Mutating a minibinder against scytalone dehydratase

The chemical problem at this site is one of exposed β-strands. Their backbone groups need hydrogen-bond partners once water is pushed away, while the side chains around them mix aliphatic, aromatic and charged surfaces. Our target is scytalone dehydratase from Aspergillaceae, and our 74-residue binder lays a strand between the target's strands, with loops and two helices alongside. All the structures and binding outcomes here come from computation, and none has been measured.

Target sequence: MFSFLKNTLVPLLLLSQAGPGAAASPAYPTAPELSFLYTAYVKCEGTLMESRGPHGIRKAIPIVGGNFTGPHLSGEILDVGADWGLTDPQTSVFSADTRYNLRTHDGENIFIQTSGPKSPSGQLHLRLVFETGSEKYYWLNNVLGRFMM

Starting binder: NPDNGVRALVLATGPGPPSIDDPGPHSPAELRRLQEASLAALLRFRDEVGRENMSDETWRLANKFIARLREALA

This is the structural model for those sequences.
């Protein structure tokens, strides 16, 4: 009697011992802390070109100015840049892909790249990286940024 | 197209830039000016974009950093 009832009880006991509340779930690392860099206004012009190519529907959207304001840097967006946005024809998802330049109020130059998909609700949460030779702002080269609209 | 631009909140992830309170290379007066300008710009971002045009995360983070800037300036 015990051997076959043991097999039945053992599965039930294993389920009880491994119950959802007692399960040893993998620990998640905590999300990285987010630090504030700046708020920005990125001035765009209308789409200059749209082309259907082997990578999808490519746009060139000029970035022609604007400003940024933060507790460690502020200044202007220079009139040389673009969003090289790509629409996936399979999903209709637009992805931003930008390169443009900042000029700090103290005269330093910073190159920016952003990328990432636009959400169905029309919001942009982009990866942002910086590139600069400025001694004062050199720490930006090590920053992983988020551009949030 | 009612707007020729995009307003955005820009944040750093991981071990990132100096905190709002860290002067870095700035004099105390320069830091305070930048904090005051940042607060004004962040309030403008929040008010002009509006709650319904932000994700819950963006709204929460905008208000978090408004509060931190107010504390730093107090």
């Amino acid at each position: 009697m015990f051997s076959f009832l043991k097999n039945t009880l053992v599965p039930l006991l294993l389920l009880s011992q491994a119950g959802p509340g007692a399960a040893a779930s993998p620990a998640y690392p905590t999300a990285p802390e987010l630090s504030f860099l700046y708020t920005a206004y990125v001035k765009c012009e209308g789409t200059l070109m749209e082309s259907r190519g082997p990578h999808g529907i490519r746009k060139a959207i000029p970035i022609v100015g604007g400003n940024f304001t933060g507790p460690h840097l502020s200044g202007e967006i220079l009139d040389v840049g673009a969003d090289w946005g790509l629409t996936d024809p399979q999903t209709s998802v637009f992805s931003a892909d930008t390169r443009y330049n900042l000029r700090t109020h103290d005269g330093e130059n910073i190159f920016i790249q952003t990328s990432g998909p636009k959400s169905p609700s029309g919001q942009l949460h982009l990866r942002l990286v910086f590139e600069t030779g400025s001694e004062k702002y050199y720490w930006l080269n090590n920053v992983l940024g988020r551009f949030m609209m | 197209n009612p707007d020729n631009g995009v307003r955005a909140l820009v944040l750093a992830t991981g071990p990132g830039p100096p905190s709002i309170d860290d002067p870095g290379p700035h004099s105390p007066a320069e830091l305070r000016r930048l904090q005051e300008a940042s607060l004004a710009a962040l309030l403008r971002f929040r008010d002009e974009v509006g709650r319904e045009n932000m994700s819950d995360e963006t709204w929460r983070l905008a208000n978090k950093f408004i509060a931190r800037l107010r504390e730093a300036l107090a």

Mutations are always in the binder. We compare each variant with the parent sequence, meaning the best design so far.

1. We begin with V10W, P17N and M54N. The binder's strand residue Val10 sits against target Leu37, Tyr38, Leu128 and Phe147. In the loops, Pro17 touches target Ser35, Leu37 and Trp139, and Met54 grazes target Gln123. Predicted binding is reduced. Trp10 reaches farther, to target Thr114 and Leu126, while Asn17 trades its nonpolar contacts for hydrogen bonds to target Glu33 and Ser35. Crowding or lost nonpolar contact could be responsible.

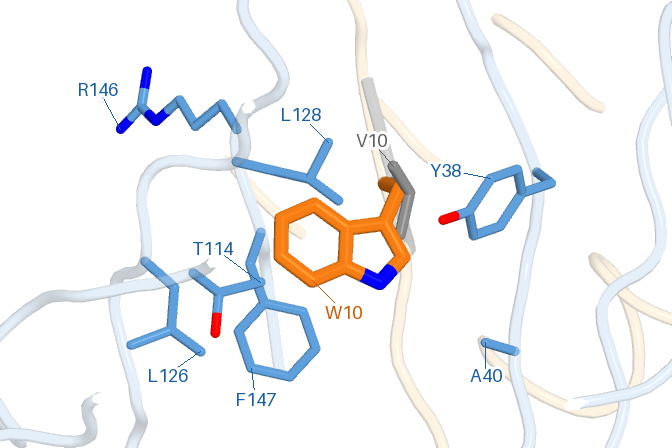
V10W near target Tyr38, Leu126, Leu128 and Phe147, with the old side chain gray, the new one orange and target residues blue. Here and below, any dashes link polar atoms that lie close in one sampled model; the text follows the consensus of the predictions, so the two can differ.

2. D22P changes a loop aspartate whose backbone hydrogen-bonds to target His72. Predicted binding is unchanged. Proline, which has no backbone NH, makes no lasting target contact here, so that bond appears dispensable.

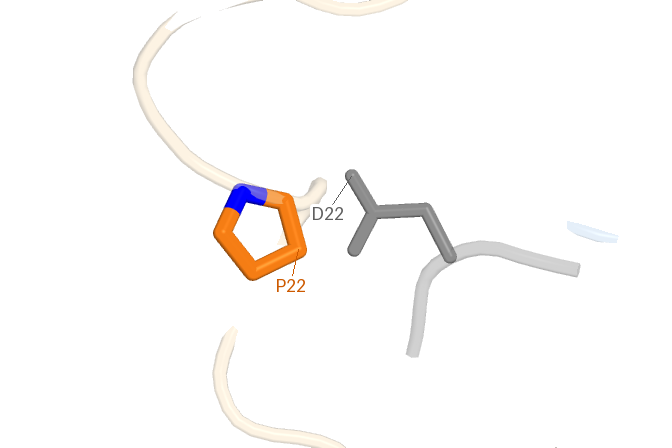
D22P, with the old binder laid onto the new pose and no target residue close enough to draw.

3. Next come H26R, E57I and T58Y. Loop residue His26 bonds to the backbone of target His72. On the second helix, Glu57 forms a salt bridge with target Arg146, Thr58 bonds to target His125, and both touch target Met148. The combination is expected to hurt. Arg26 adds a bond to target Tyr137 and Tyr58 finds the backbone of target Leu124, but Ile57 loses touch with the target, and the bonds to His125 disappear. The new interactions probably fail to repay those losses.

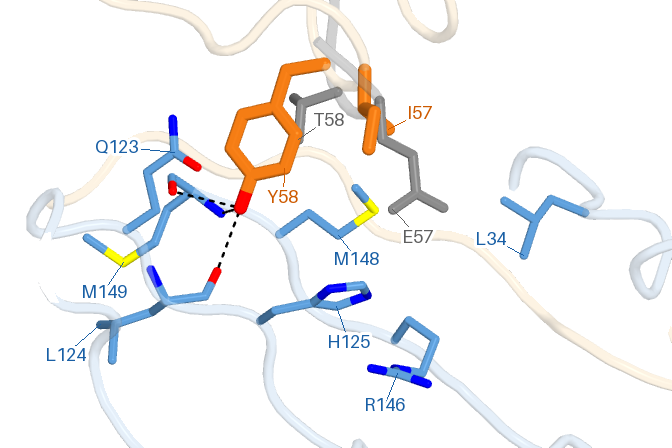
T58Y and E57I with target Gln123, Leu124, His125, Arg146 and Met148.

4. L11D puts a charge on the strand, where Leu11 contacts target Leu34, Ser35, Phe36 and Met148 and pairs with the backbone of Arg146. Predicted binding holds steady. Asp11 keeps the pairing and gives up Ser35 and Phe36, but forms a salt bridge with Arg146, which plausibly compensates.

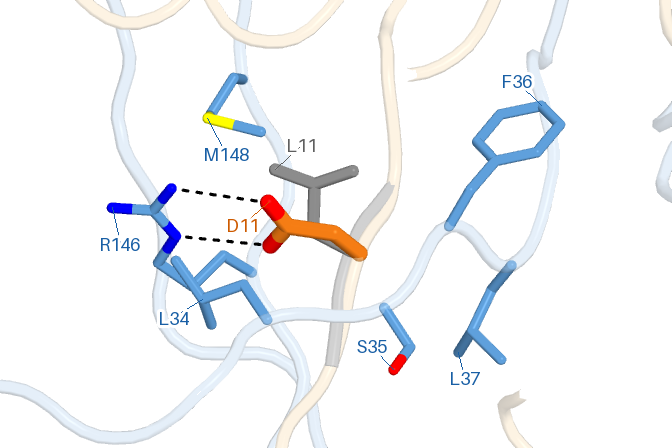
L11D with target Leu34, Phe36, Arg146 and Met148.

5. Now we combine V10W, A12L and E30Q. Val10 occupies its nonpolar patch, Ala12 touches target Leu37, and Glu30, on the first helix, only brushes target His105. This variant is predicted to bind more weakly. Trp10 again reaches target Thr114 and Leu126, and Leu12 adds target Trp139 and Val143, but the binder's bonds to target His125 are lost. Tryptophan appears in two weaker variants, which suggests it is too bulky here, although neither tests it alone.

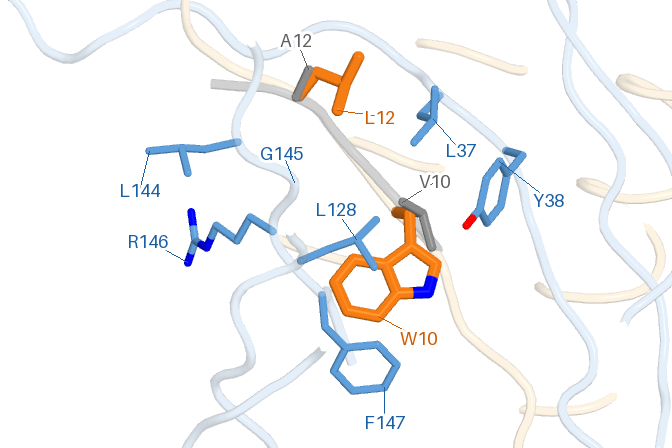
V10W and A12L with target Leu37, Tyr38, Leu128 and Phe147.

6. Consider D22E, E30K and K64R. Asp22 has its backbone bond to target His72, Glu30 lies at the fringe, and Lys64, on the second helix, forms a salt bridge with target Glu33. There is no appreciable change in predicted binding. Glu22 only skims His72, and neither Lys30 nor Arg64 settles against the target. The lost salt bridge may be worth little because water competes for exposed charges.

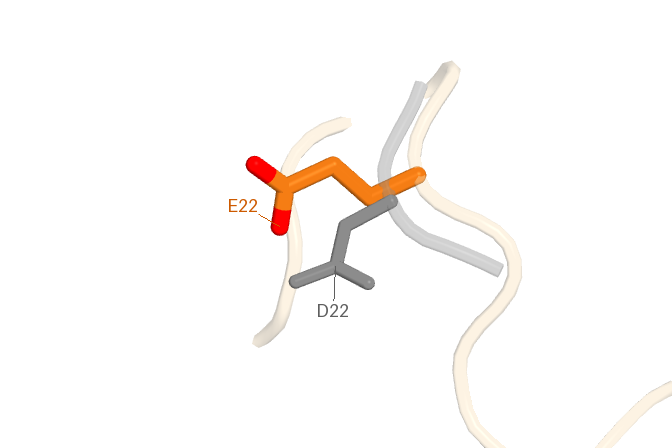
D22E, with no target residue near enough to be drawn.

7. L9R, L11Y and L42M replace three leucines that all touch target Phe36. Leu9 and Leu11 also pair with the backbones of target Met148 and Arg146, and Leu42, on the first helix, reaches target Thr39. Predicted binding is sharply reduced. No reliable bound structure emerges, so we cannot read new contacts. Forcing a charge and a larger ring into this nonpolar cluster may disrupt both the interface and the binder's fold.

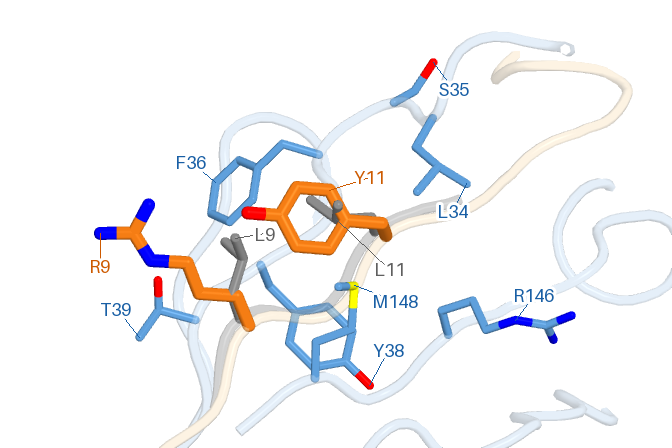
L11Y and L9R with target Leu34, Phe36, Arg146 and Met148.

8. G5W, L11K and T13H all lie on the strand. Gly5 passes lightly by target Tyr41 through Cys44, Leu11 touches target Leu34 and Phe36 among others, and Thr13 contacts target Leu34 and bonds to the backbone of Leu144. The variant is predicted to bind more weakly. Trp5 gains contact with target Tyr41 and Lys43, but Lys11 and His13 both lie against target Arg146. Repulsion between lysine and arginine is a reasonable suspect, since aspartate at position 11 is tolerated.

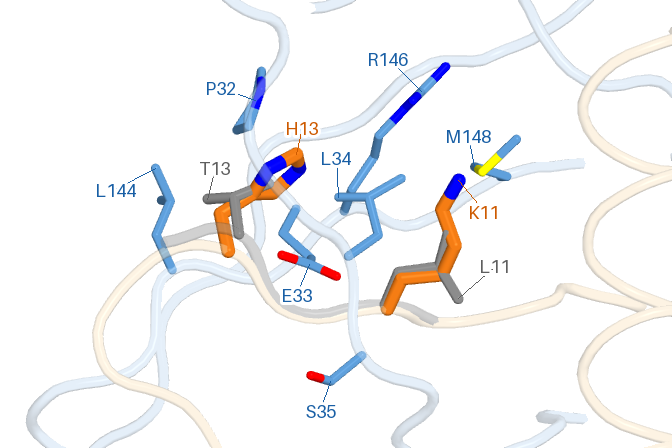
L11K and T13H with target Pro32, Leu34, Leu144 and Arg146.

9. We turn to R7E, E30V and L42Q. Arg7 lies against target Tyr41, Glu30 is peripheral, and Leu42 covers target Phe36 and Thr39. These mutations are expected to hurt. Glu7 retains only glancing contacts, Val30 has no stable partner, and Gln42 stays by Phe36 while hydrogen-bonding to Thr39. Losing arginine against an aromatic ring could be costly, as could placing an amide in the leucine cluster.

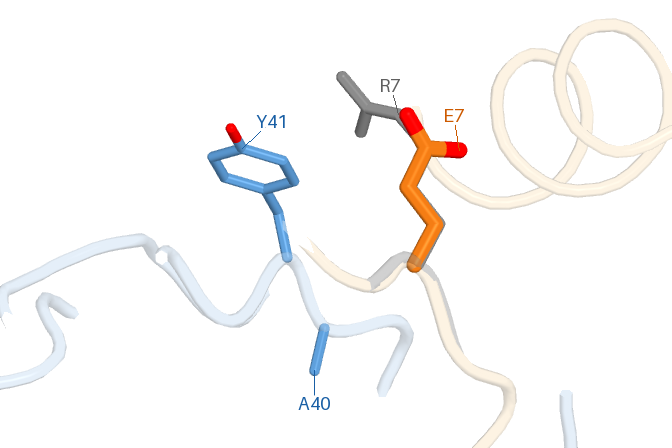
R7E beside target Ala40 and Tyr41.

10. A12F, P17Q and P18W alter neighboring sites. Ala12 and Pro17 share target Leu37, Pro17 also touches target Ser35 and Trp139, and Pro18 meets target His72 and Trp139. Predicted binding stays about the same. Phe12 spreads onto Trp139 and target Val143, Gln17 has only a hydrogen bond to Ser35, and Trp18 keeps proline's partners. The phenyl ring may cover surface that position 17 vacates.

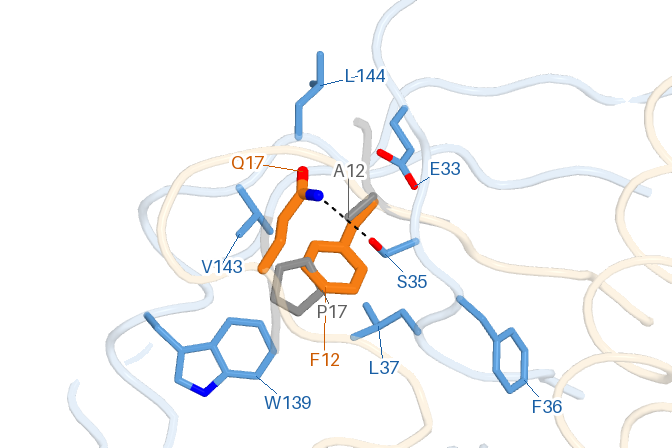
A12F and P17Q with target Ser35, Leu37, Trp139 and Val143.

11. L34V shortens the binder's Leu34, which rests on target Pro71 from the first helix. The mutation is neutral for predicted binding. Valine still reaches Pro71, and although nearby hydrogen bonds to the backbones of target Gly70 and His72 drop out, this edge seems forgiving.

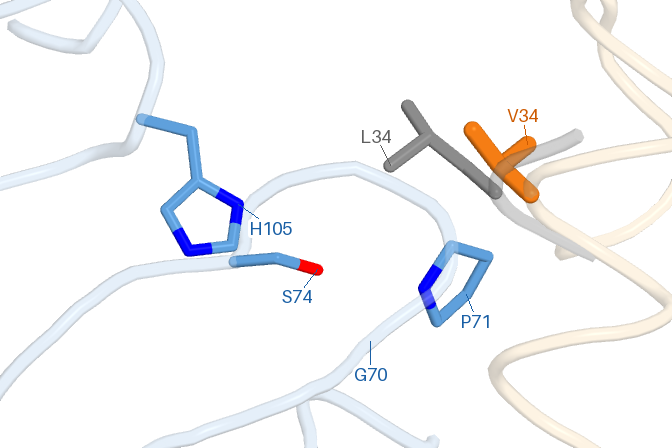
L34V with target Gly70, Pro71 and Ser74.

12. Now take V6R, T13S and S38A. Val6 pairs with the backbone of target Val42 and touches Phe147 and Met149. At the strand's other end, Thr13 contacts target Leu34 and Leu144, while Ser38, on the first helix, bonds to the backbone of target Gly70. Predicted binding is improved, and this becomes the parent sequence. Arg6 keeps the pairing, runs along target Cys44 and Met149, and forms a salt bridge with target Asp83. Ser13 retains backbone pairing with Leu144, and Ala38 rests against target Gly70 and Pro71. The salt bridge is an attractive explanation, but we cannot separate the three contributions.

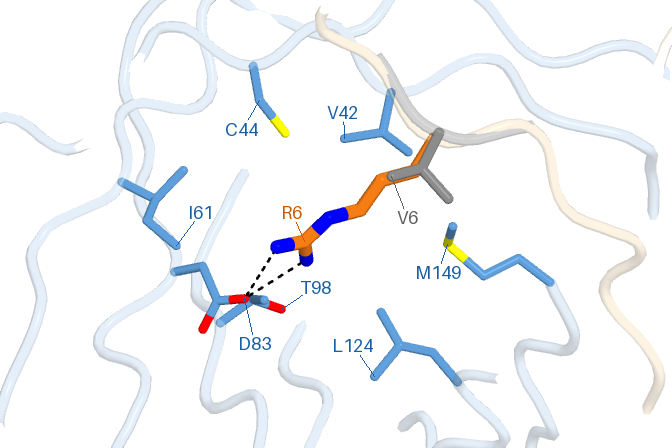
V6R with target Val42, Cys44, Asp83, Leu124 and Met149.

13. P17M changes a proline that, in the new parent sequence, touches only target Ser35. This variant is predicted to bind more tightly, so we carry it forward. Met17 reaches target Leu37 and Trp139 as well as Ser35. A flexible nonpolar chain probably suits this patch, which neither asparagine nor glutamine covers in the earlier variants.

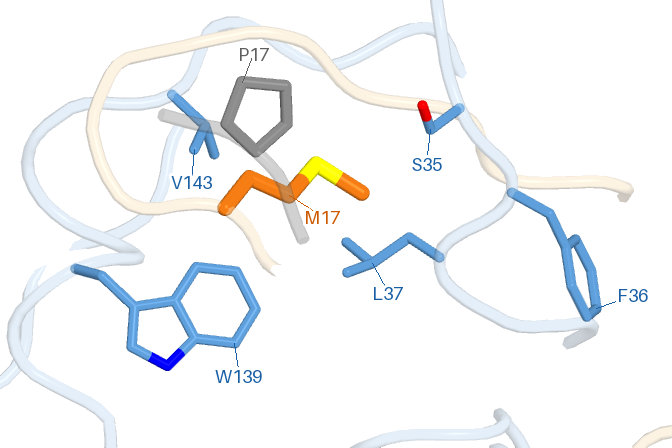
P17M with target Ser35, Leu37, Trp139 and Val143.

14. S13H replaces a serine that now touches target Leu34, bonds to the backbone of target Glu33 and pairs with Leu144. Predicted binding is unchanged. His13 keeps the pairing and swaps the Glu33 bond for contact with target Pro32, apparently an even trade. This also makes histidine a less likely culprit in variant 8.

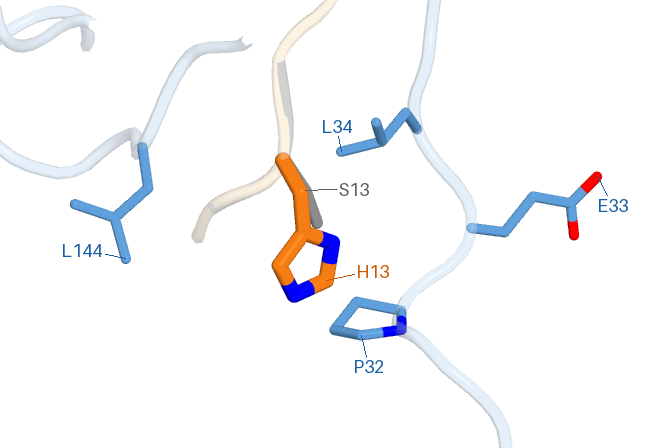
S13H with target Pro32, Glu33, Leu34 and Leu144.

15. Next are V10L, I20A and A41K. Val10 sits among target Leu37, Tyr38, Leu128 and Phe147, loop residue Ile20 grazes target Phe36, Pro71 and His72, and Ala41, on the first helix, touches target Thr69. The set is expected neither to help nor to hurt. Leu10 keeps most of valine's neighbors, Ala20 falls out of reach, and Lys41 stays on Thr69. Position 10 seems to have room for modest growth.

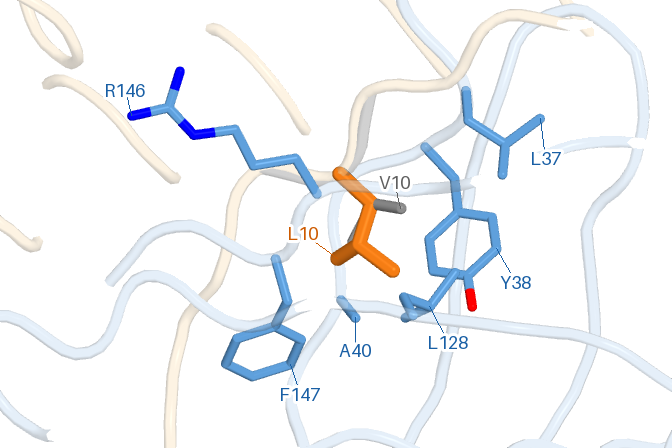
V10L with target Leu37, Tyr38, Leu128 and Phe147.

16. With V10N, L34M and F65Y we revisit that same valine, along with the binder's Leu34, against target Pro71 and His72, and Phe65, on the second helix against target Ser35 and Phe36. Predicted binding is essentially level. Asn10 hydrogen-bonds to target Tyr38, Met34 extends to target Leu73, and Tyr65 adds a bond to the backbone of target Leu34. Finding a partner may offset the cost of burying the asparagine, so size could matter more than polarity at position 10.

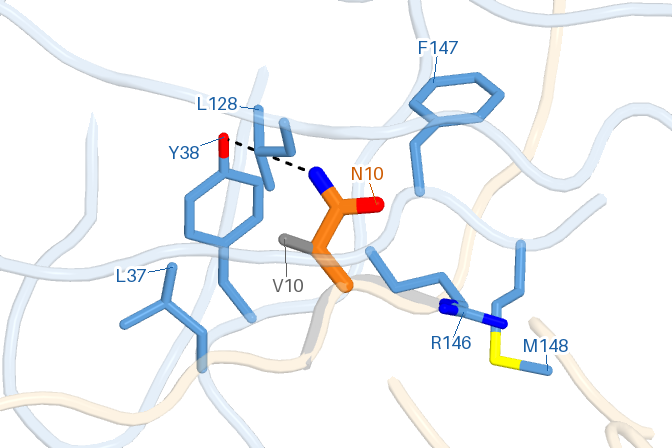
V10N with target Leu37, Tyr38, Leu128 and Phe147.

17. P18V removes the proline ring that lies against target His72 and Trp139. Predicted binding shows no real change. Val18 hardly reaches His72, and the backbone bond from the binder's Ser19 to that histidine is lost, suggesting that these loop contacts contribute little.

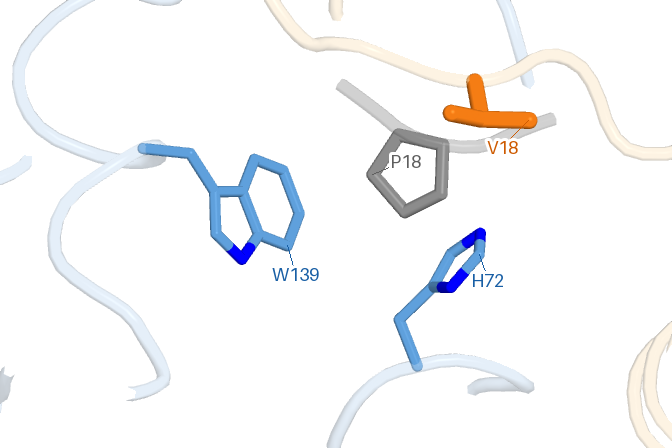
P18V with target His72 and Trp139.

18. S55Q lengthens a loop serine that only brushes target Gln123 and His125. Again, predicted binding is unchanged. Gln55 contacts both and hydrogen-bonds to His125, but the binder's Asn4 loses its pairing with target Cys44 and Ser13 its bond to target Glu33. Gains and losses may cancel.

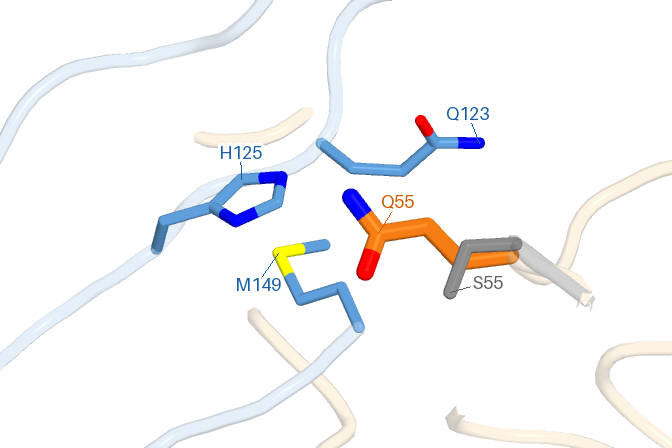
S55Q with target Gln123, His125 and Met149.

19. S19N changes a loop residue that bonds to target His72 through its backbone. The variant is predicted to bind about as well as the parent sequence. Asn19 makes the same bond, as we might expect when the side chain takes no part in it.

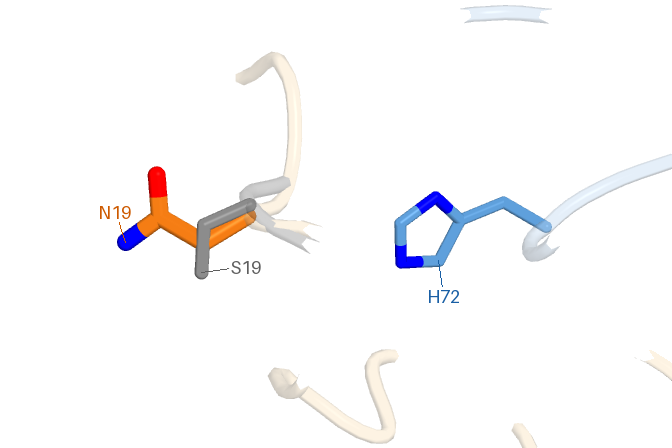
S19N beside target His72.

The best design overall is variant 13, which carries V6R, T13S, P17M and S38A. It is predicted to bind more tightly than the starting design, and its interface is modelled with confidence.

Final binder: NPDNGRRALVLASGPGMPSIDDPGPHSPAELRRLQEAALAALLRFRDEVGRENMSDETWRLANKFIARLREALA

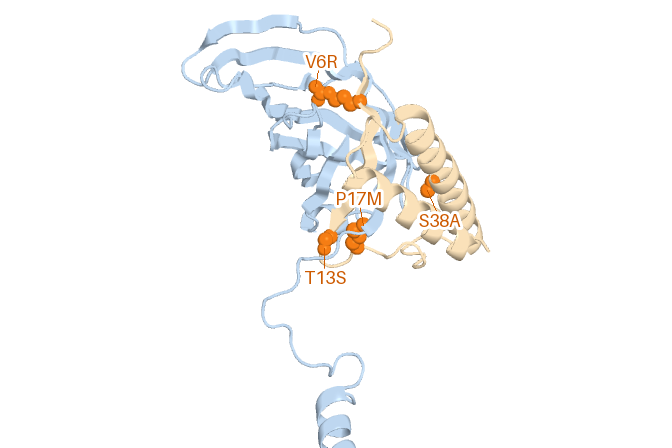
The final complex, with the target pale blue, the binder pale orange and side chains that differ from the start as orange spheres.

So what does this target want? The predictions favor a binder strand, running from about position 4 to 13, that pairs with target Ser35 through Cys44 on one side and Leu144 through Met148 on the other. Along it, they favor arginine at 6, within reach of target Asp83, though that mutation is only tested together with serine at 13 and alanine at 38. Position 10 takes a compact side chain, with valine, leucine and asparagine all accommodated. The clearest single gain is methionine at 17, covering target Leu37 and Trp139.

The predictions also favor keeping the leucines at 9 and 42 around target Phe36, leucine or aspartate at 11, Arg7 against target Tyr41, and Glu57 and Thr58 facing target Arg146 and Met148. They argue against tryptophan at 10, positive charge at 11 beside Arg146, and wholesale replacement of the leucine cluster, although these cautions all come from combined mutations. Binder positions 18, 19, 22 and 34, near target Pro71 and His72, tolerate the changes tried but offer no predicted gain.